The target was an ASCH domain-containing protein from Clostridia.

Target sequence: MKALSLTQPWATLMAAGLKRIETRSWGTKYRGRVIIHAAKGFPPYARQLCGRHPFLDALHGLGISSRDFPFGALIATADLYDIVRIVDGFVFPDEPELSFGDYSPGRYAWYYRDVKKIDPIPYKGALGLFEVDLNKEDN

Starting minibinder: SLREAVERIEALMREDGKVMPELQRERILNAPSLDEAKSNLLAVAFQQLAKNKKAREEVLRILAEV

Computed backbone of the complex, before any changes:
């Protein structure tokens, strides 16, 4: 099954269904179910954003703070149903979704729906859209 | 002013090879409150300047003036 790694807080926001568009510098022809992976790192700029609108408000609405974030784990599944390049004529989302991503021209918007949380499963992340091997305990 | 802060932060982004979409700029300038405008501007700037700590520090200084 395919997985995509996101830095916190974006991983938790997607797992909660508050973030439905992931922006990336690259696209893919793959469509279908994707596992949302929470990255191991928590860089300073991401920490600072968690203390401010609209990230802080979203986390408060969920009843959580950054203390509750899973890291280095599979945390949800979602249906990747469309990827659109951000060019002239792109239809931008409303706030707060717009502030949850980087919509620089030339990047790609990855559209997700039908998000389902799972109990966090520790798992090593990888770059890009990577395969999850649930038999890793033998390795 | 907020407009001046937006222009200065856009200049920092351009130096880093980044561009704020015009619609996003307009939504920031037309936000319901100054606090919301500053927060939305910080969010876009920090995400675009994630690898440029000096630029992010300057963003914070600029926003403190507004």
């Amino acid at each position: 099954m395919k997985a995509l790694s996101l830095t916190q807080p974006w991983a938790t926001l997607m797992a909660a269904g508050l973030k439905r568009i992931e922006t990336r510098s690259w696209g893919t022809k793959y469509r279908g179910r994707v596992i949302i992976h929470a990255a191991k790192g928590f860089p300073p700029y991401a920490r600072q954003l968690c203390g401010r609108h609209p990230f802080l408000d979203a986390l408060h609405g969920l009843g959580i703070s950054s203390r509750d974030f899973p890291f280095g784990a599979l945390i949800a599944t979602a249906d990747l149903y469309d990827i659109v390049r951000i060019v002239d004529g792109f239809v931008f989302p409303d706030e707060p979704e717009l502030s949850f991503g980087d919509y620089s021209p030339g990047r790609y918007a990855w559209y997700y729906r039908d998000v389902k949380k799972i109990d966090p499963i520790p798992y090593k992340g990888a770059l890009g859209l990577f395969e999850v091997d649930l038999n890793k305990e033998d390795n | 002013s907020l407009r001046e802060a937006v222009e200065r932060i856009e200049a920092l982004m351009r130096e880093d090879g980044k561009v704020m979409p015009e619609l996003q700029r307009e939504r920031i300038l037309n936000a319901p409150s100054l606090d919301e405008a500053k927060s939305n501007l910080l969010a876009v700037a920090f995400q675009q300047l994630a690898k440029n700590k000096k630029a992010r520090e300057e963003v914070l200084r600029i926003l403190a003036e507004v």

All structures and binding outcomes described here came from a predictive model, and none was measured.

The first design put alanine in place of Gln48, in the binder's third helix, and predicted affinity decreased sharply. The glutamine had hydrogen-bonded to target Asp102 and Ser104. A methyl group cannot make such bonds, which may be why the model no longer placed the binder reliably. The starting sequence remained the incumbent, the best design so far.

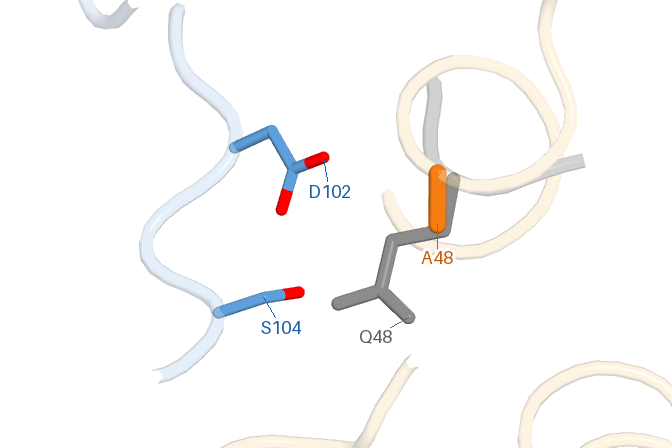
Alanine in place of binder Gln48 near target Asp102 and Ser104, with the old side chain gray, the new one orange and target residues blue. The close-ups each come from a single predicted structure, whose polar contacts are dashed; some don't hold up in repeat predictions, and the text doesn't count them.

Glutamine in place of Leu23, in the second helix, was predicted to stabilize the complex. Both side chains lay against target Phe92, and elsewhere binder Gln48 lost its hydrogen bond to target Asp102, so the contacts did not explain the gain. This design became the incumbent.

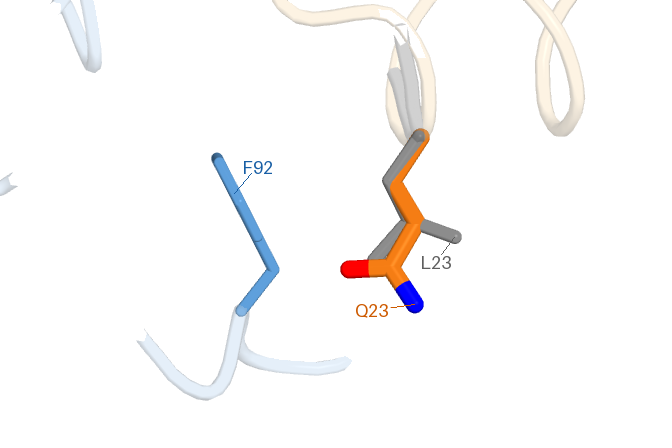
Glutamine in place of binder Leu23, beside target Phe92.

Aspartate in place of both Ser39, in the third helix, and Leu60, in the fourth, was strongly disfavored by the calculation. The serine had rested on target His53, while the leucine had only grazed target Gln48 and Arg52. No dependable binding arrangement emerged to show which new negative charge mattered, and neither swap was kept.

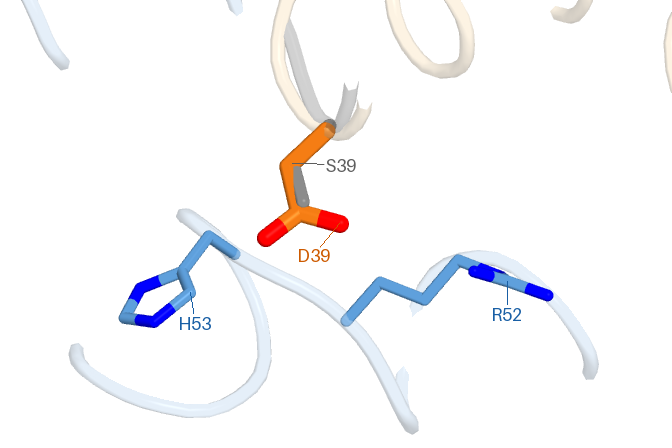
Aspartate in place of binder Ser39, overlaid on the earlier pose near target Arg52 and His53.

Tyrosine in place of Glu36, in the third helix, together with aspartate in place of Leu60, made the design less likely to bind, by the model. The tyrosine reached target His53, whereas the glutamate had had no steady partner, and Asp60 made no lasting contact. Elsewhere, binder Lys18 gained a salt bridge to target Asp102 but approached the like-charged Arg107, and binder Phe46 lost its packing against target Gln48 and Leu49. Those costs may have outweighed the new contacts. The incumbent stood.

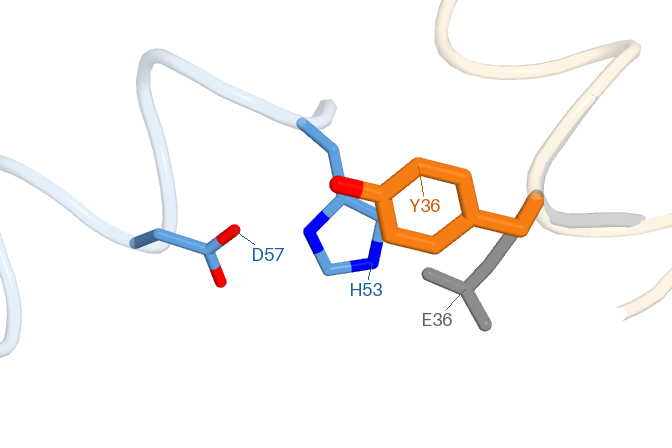
Tyrosine in place of binder Glu36 near target His53 and Asp57, with the old binder overlaid on the new pose.

The next design combined glycine in place of Gln24, in the second helix, with glycine in place of Ala43 and valine in place of Phe46, both in the third. It was predicted to destabilize the complex severely. On the target, the glutamine had leaned on Leu98, the alanine had brushed Leu49, Phe55 and Ser99, and the phenylalanine had covered Tyr45, Gln48 and Leu49. Smaller side chains bury less surface and glycine loosens helices, so any of the swaps could have left the docking uncertain. All were dropped.

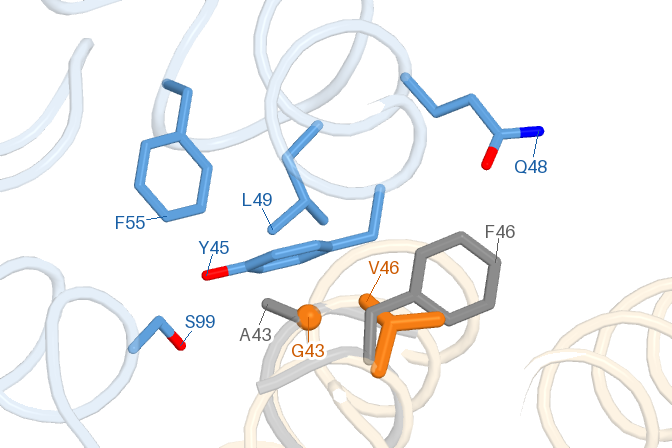
Valine in place of binder Phe46 and glycine in place of Ala43, overlaid on the earlier pose near target Tyr45, Leu49 and Phe55.

With glutamine in place of Pro21, arginine in place of Gln23 and glutamate in place of Arg56, predicted affinity decreased steeply. The proline, in a binder loop, had nestled against target Phe92 and Tyr103, and binder Gln23 had also met Phe92. From the fourth helix, Arg56 had lain against target Tyr45. Every swap thus altered the partner of an aromatic ring, but without a credible modelled complex their effects could not be separated. The incumbent was retained.

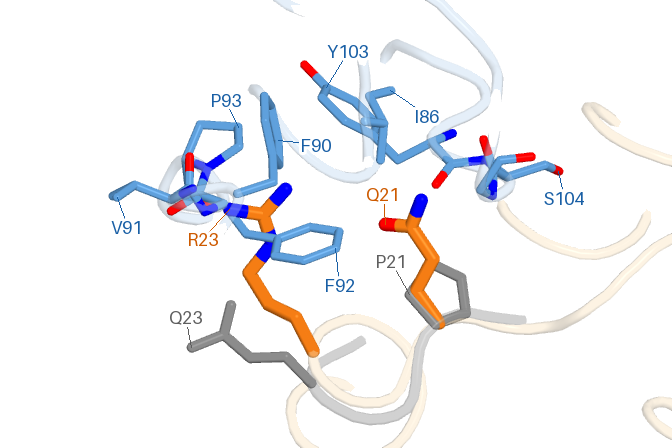
Glutamine in place of binder Pro21 and arginine in place of Gln23, overlaid on the earlier pose near target Phe92 and Tyr103.

Leucine in place of Val19 and tyrosine in place of Pro21, in the same loop, were heavily disfavored by the calculation. The valine had skimmed target Ser104 and Pro105, next to the proline's seat on target Phe92 and Tyr103. The model found no convincing fit, perhaps because the larger side chains lacked room or the loop needed proline's rigidity. Both swaps were discarded.

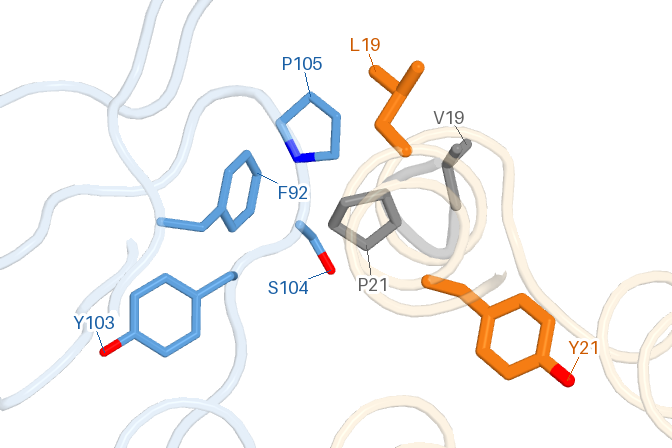
Tyrosine in place of binder Pro21 and leucine in place of Val19, overlaid on the earlier pose near target Phe92, Tyr103, Ser104 and Pro105.

Tyrosine in place of Asn40, in the third helix, and serine in place of Ala50, in the following loop, increased predicted affinity. The asparagine had scarcely reached target Pro54, Glu95 and Ser99, whereas the longer tyrosine packed against Glu95. Serine kept alanine's contact with target Tyr45. The ring may have filled a gap, although this comparison alone could not divide the credit. Both swaps entered the incumbent.

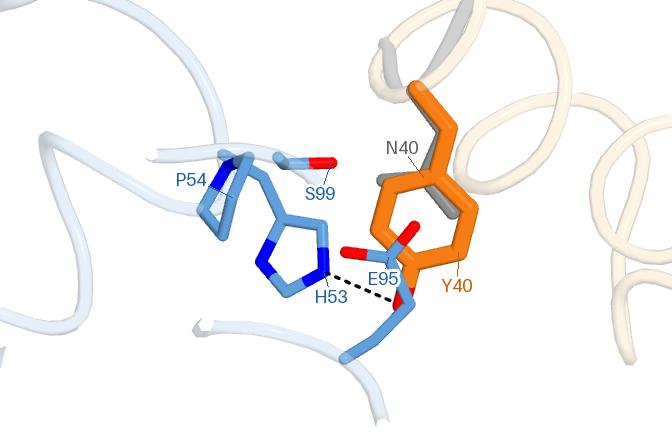
Tyrosine in place of binder Asn40, among target His53, Pro54, Glu95 and Ser99.

Asparagine in place of Tyr40, paired with lysine in place of Phe46, left the design much less likely to bind, by the model. The swaps removed the rings facing target Glu95 and the Tyr45, Gln48 and Leu49 patch, and no reliable placement remained. Burying lysine's charge on that largely nonpolar patch would probably be costly, but its effect was not isolated. The incumbent held.

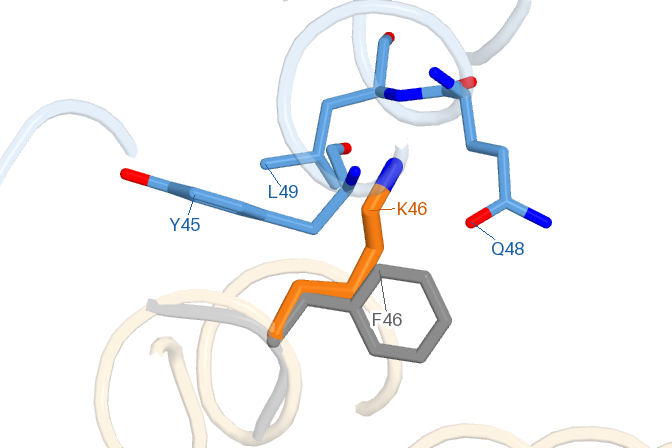
Lysine in place of binder Phe46, overlaid on the earlier pose near target Tyr45, Gln48 and Leu49.

On its own, asparagine in place of Tyr40 was predicted to destabilize the complex greatly. Without the ring against target Glu95, the model could not settle on a binding position, even with binder Ser50 present. This single swap showed that the incumbent depended on its tyrosine, which stayed, and that the preceding loss need not have come from lysine.

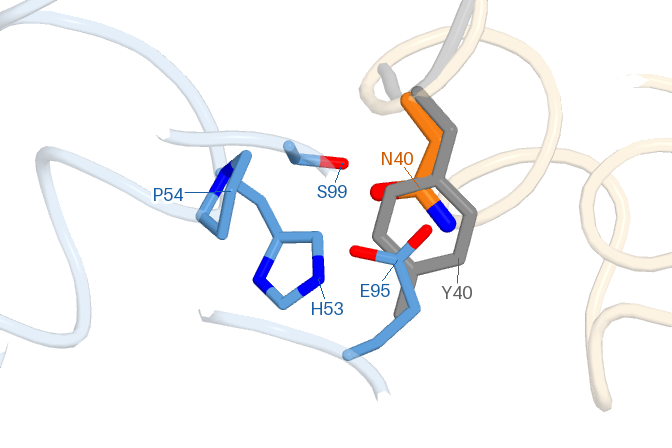
Asparagine in place of binder Tyr40, near target His53, Pro54, Glu95 and Ser99.

Tryptophan in place of Tyr40 and phenylalanine in place of Leu60 left predicted affinity about unchanged. Tryptophan preserved the packing against target Glu95, suggesting that another large aromatic could serve there. Phenylalanine settled against target Gln48 and Arg52, where leucine had only brushed the former. The added contact brought no net advantage, and the incumbent was kept.

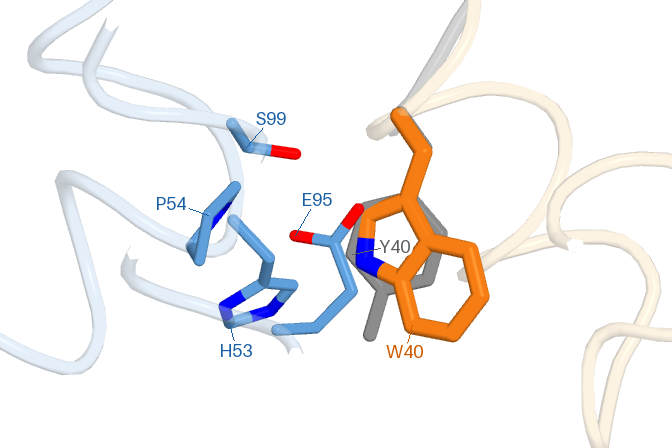
Tryptophan in place of binder Tyr40, with target His53, Pro54, Glu95 and Ser99.

Aspartate in place of Ser39, asparagine in place of Tyr40 and alanine in place of Ser50 were together strongly disfavored by the calculation. The original residues had met target His53, Glu95 and Tyr45, respectively, and the variant had no well-defined docking. Losing the tyrosine could have sufficed, so the result said little about the other swaps. None was carried forward.

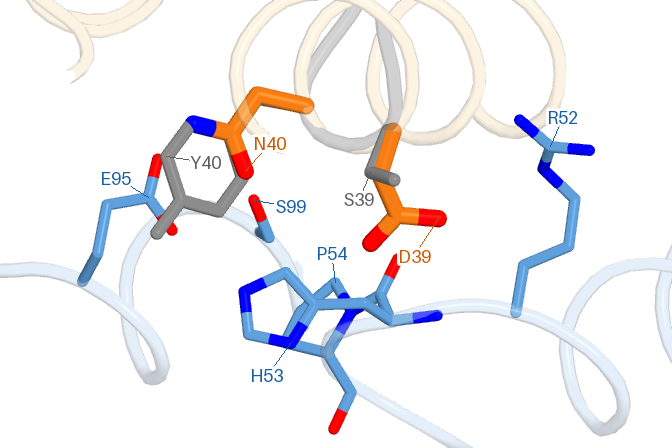
Asparagine in place of binder Tyr40 and aspartate in place of Ser39, overlaid on the earlier pose near target Arg52, His53 and Glu95.

A design with tyrosine in place of Glu36, alanine in place of binder Gln48 and aspartate in place of Leu60 was more likely to bind, by the model. Tyr36 packed against target His53, which the glutamate had hardly touched, and position 60 stayed at the edge of target Gln48. Ala48 gave up the hydrogen bond to target Ser104 and most contact with Asp102. Binder Lys18, however, now packed against that serine and formed a salt bridge with that aspartate, despite lying near target Arg107.

The lysine may have compensated for the missing glutamine. Each swap had appeared earlier in a disfavored design, so their effects seemed to depend on the surrounding sequence, which now included Tyr40 and Ser50. All three joined the incumbent.

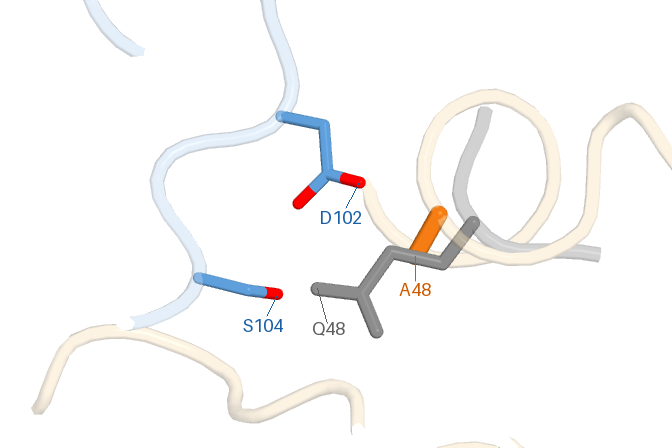
Alanine in place of binder Gln48, beside target Asp102 and Ser104.

In this background, asparagine in place of Tyr40 with alanine in place of Ser50 decreased predicted affinity. The tyrosine had by now been lying against target His53, Pro54 and Ser99, which asparagine barely reached, while position 50 kept its contact with target Tyr45. Binder Leu42 also slipped off target Leu49. New contacts, including binder Ala43 against target Phe55, apparently did not repay the lost packing, and the incumbent stayed.

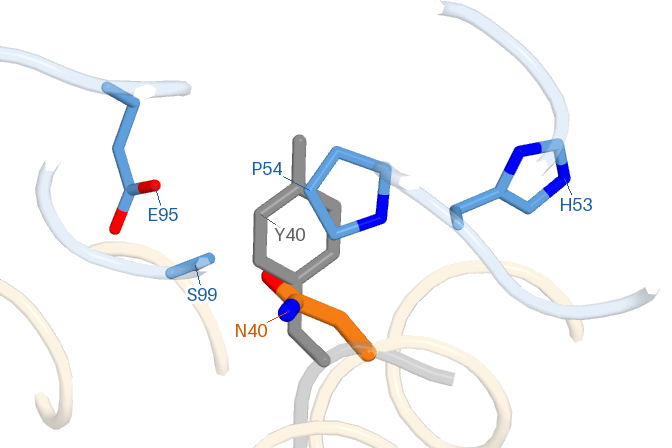
Asparagine in place of binder Tyr40, facing target His53, Pro54, Glu95 and Ser99.

Glycine in place of Phe46 was predicted to destabilize the complex severely. The ring had spanned Tyr45, Gln48 and Leu49 on a target helix, and glycine retained only a faint touch on Tyr45. Made alone, this swap isolated the importance of Phe46, probably as a cover for nonpolar surface, though glycine may also have weakened the binder's helix. Phenylalanine was retained.

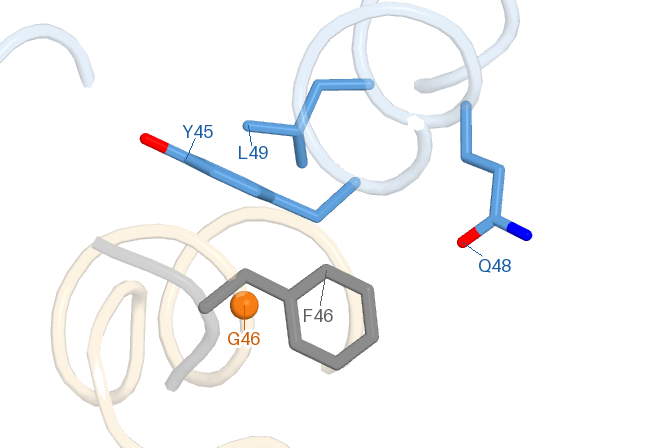
Glycine in place of binder Phe46, opposite target Tyr45, Gln48 and Leu49.

Aspartate in place of Ser39 with asparagine in place of Tyr40 was favored by the calculation. Asp39 kept serine's packing against target Arg52 and His53, adding a salt bridge to the arginine and a hydrogen bond to the histidine's backbone. Asn40 gave up most of the ring's contacts, but binder Arg27 gained a hydrogen bond to target Ser99, and binder Ala43 met target Phe55. The charge pairing plausibly offset the lost ring. Because the same two swaps had belonged to a strongly disfavored design earlier, any benefit probably relied on the rest of this sequence. Both were kept.

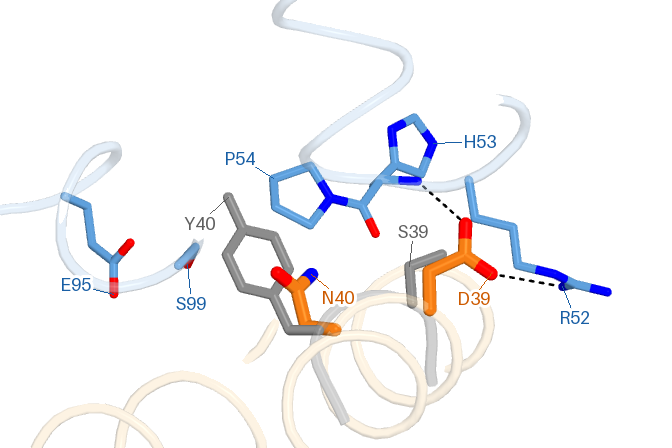
Aspartate in place of binder Ser39 and asparagine in place of Tyr40, near target Arg52, His53, Pro54, Glu95 and Ser99.

That last design was the best overall, with a confidently modelled interface and predicted affinity far above that of the start. It differed from the start by carrying Gln23, Tyr36, Asp39, Ala48, Ser50 and Asp60.

Final minibinder: SLREAVERIEALMREDGKVMPEQQRERILNAPSLDYAKDNLLAVAFQALSKNKKAREEVDRILAEV

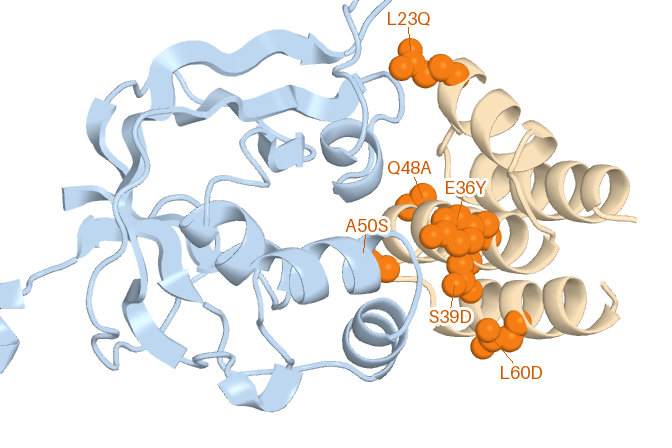
The whole final complex, with the target pale blue, the binder pale orange and side chains that differ from the start as orange spheres.

The predictions favored a large nonpolar ring at binder position 46, with phenylalanine covering target Tyr45, Gln48 and Leu49, flanked by binder Leu42, Ser50 and Arg56. Along target Phe92, Leu98 and Pro105, the favored designs kept compact Val19 and Pro21, followed by glutamines at 23 and 24. Binder Gln47 hydrogen-bonded to target Trp10 and the backbone of Ser99 and Gly101, while binder Lys18 and Arg27 supplied positive charges for target Asp102 and Glu95, although no swap tested these roles.

Other preferences were conditional. Near target Arg52 and His53, the calculation favored an aromatic at binder position 40, or else Asp39 with Asn40 in a sequence already carrying Tyr36, Ala48, Ser50 and Asp60. Alanine at binder position 48 was accepted only in designs where Lys18 engaged target Asp102. The predictions argued against stripping the side chain from position 46, enlarging loop residues 19 and 21 together, and removing a ring or hydrogen-bonding group from the interface with nothing to compensate for it.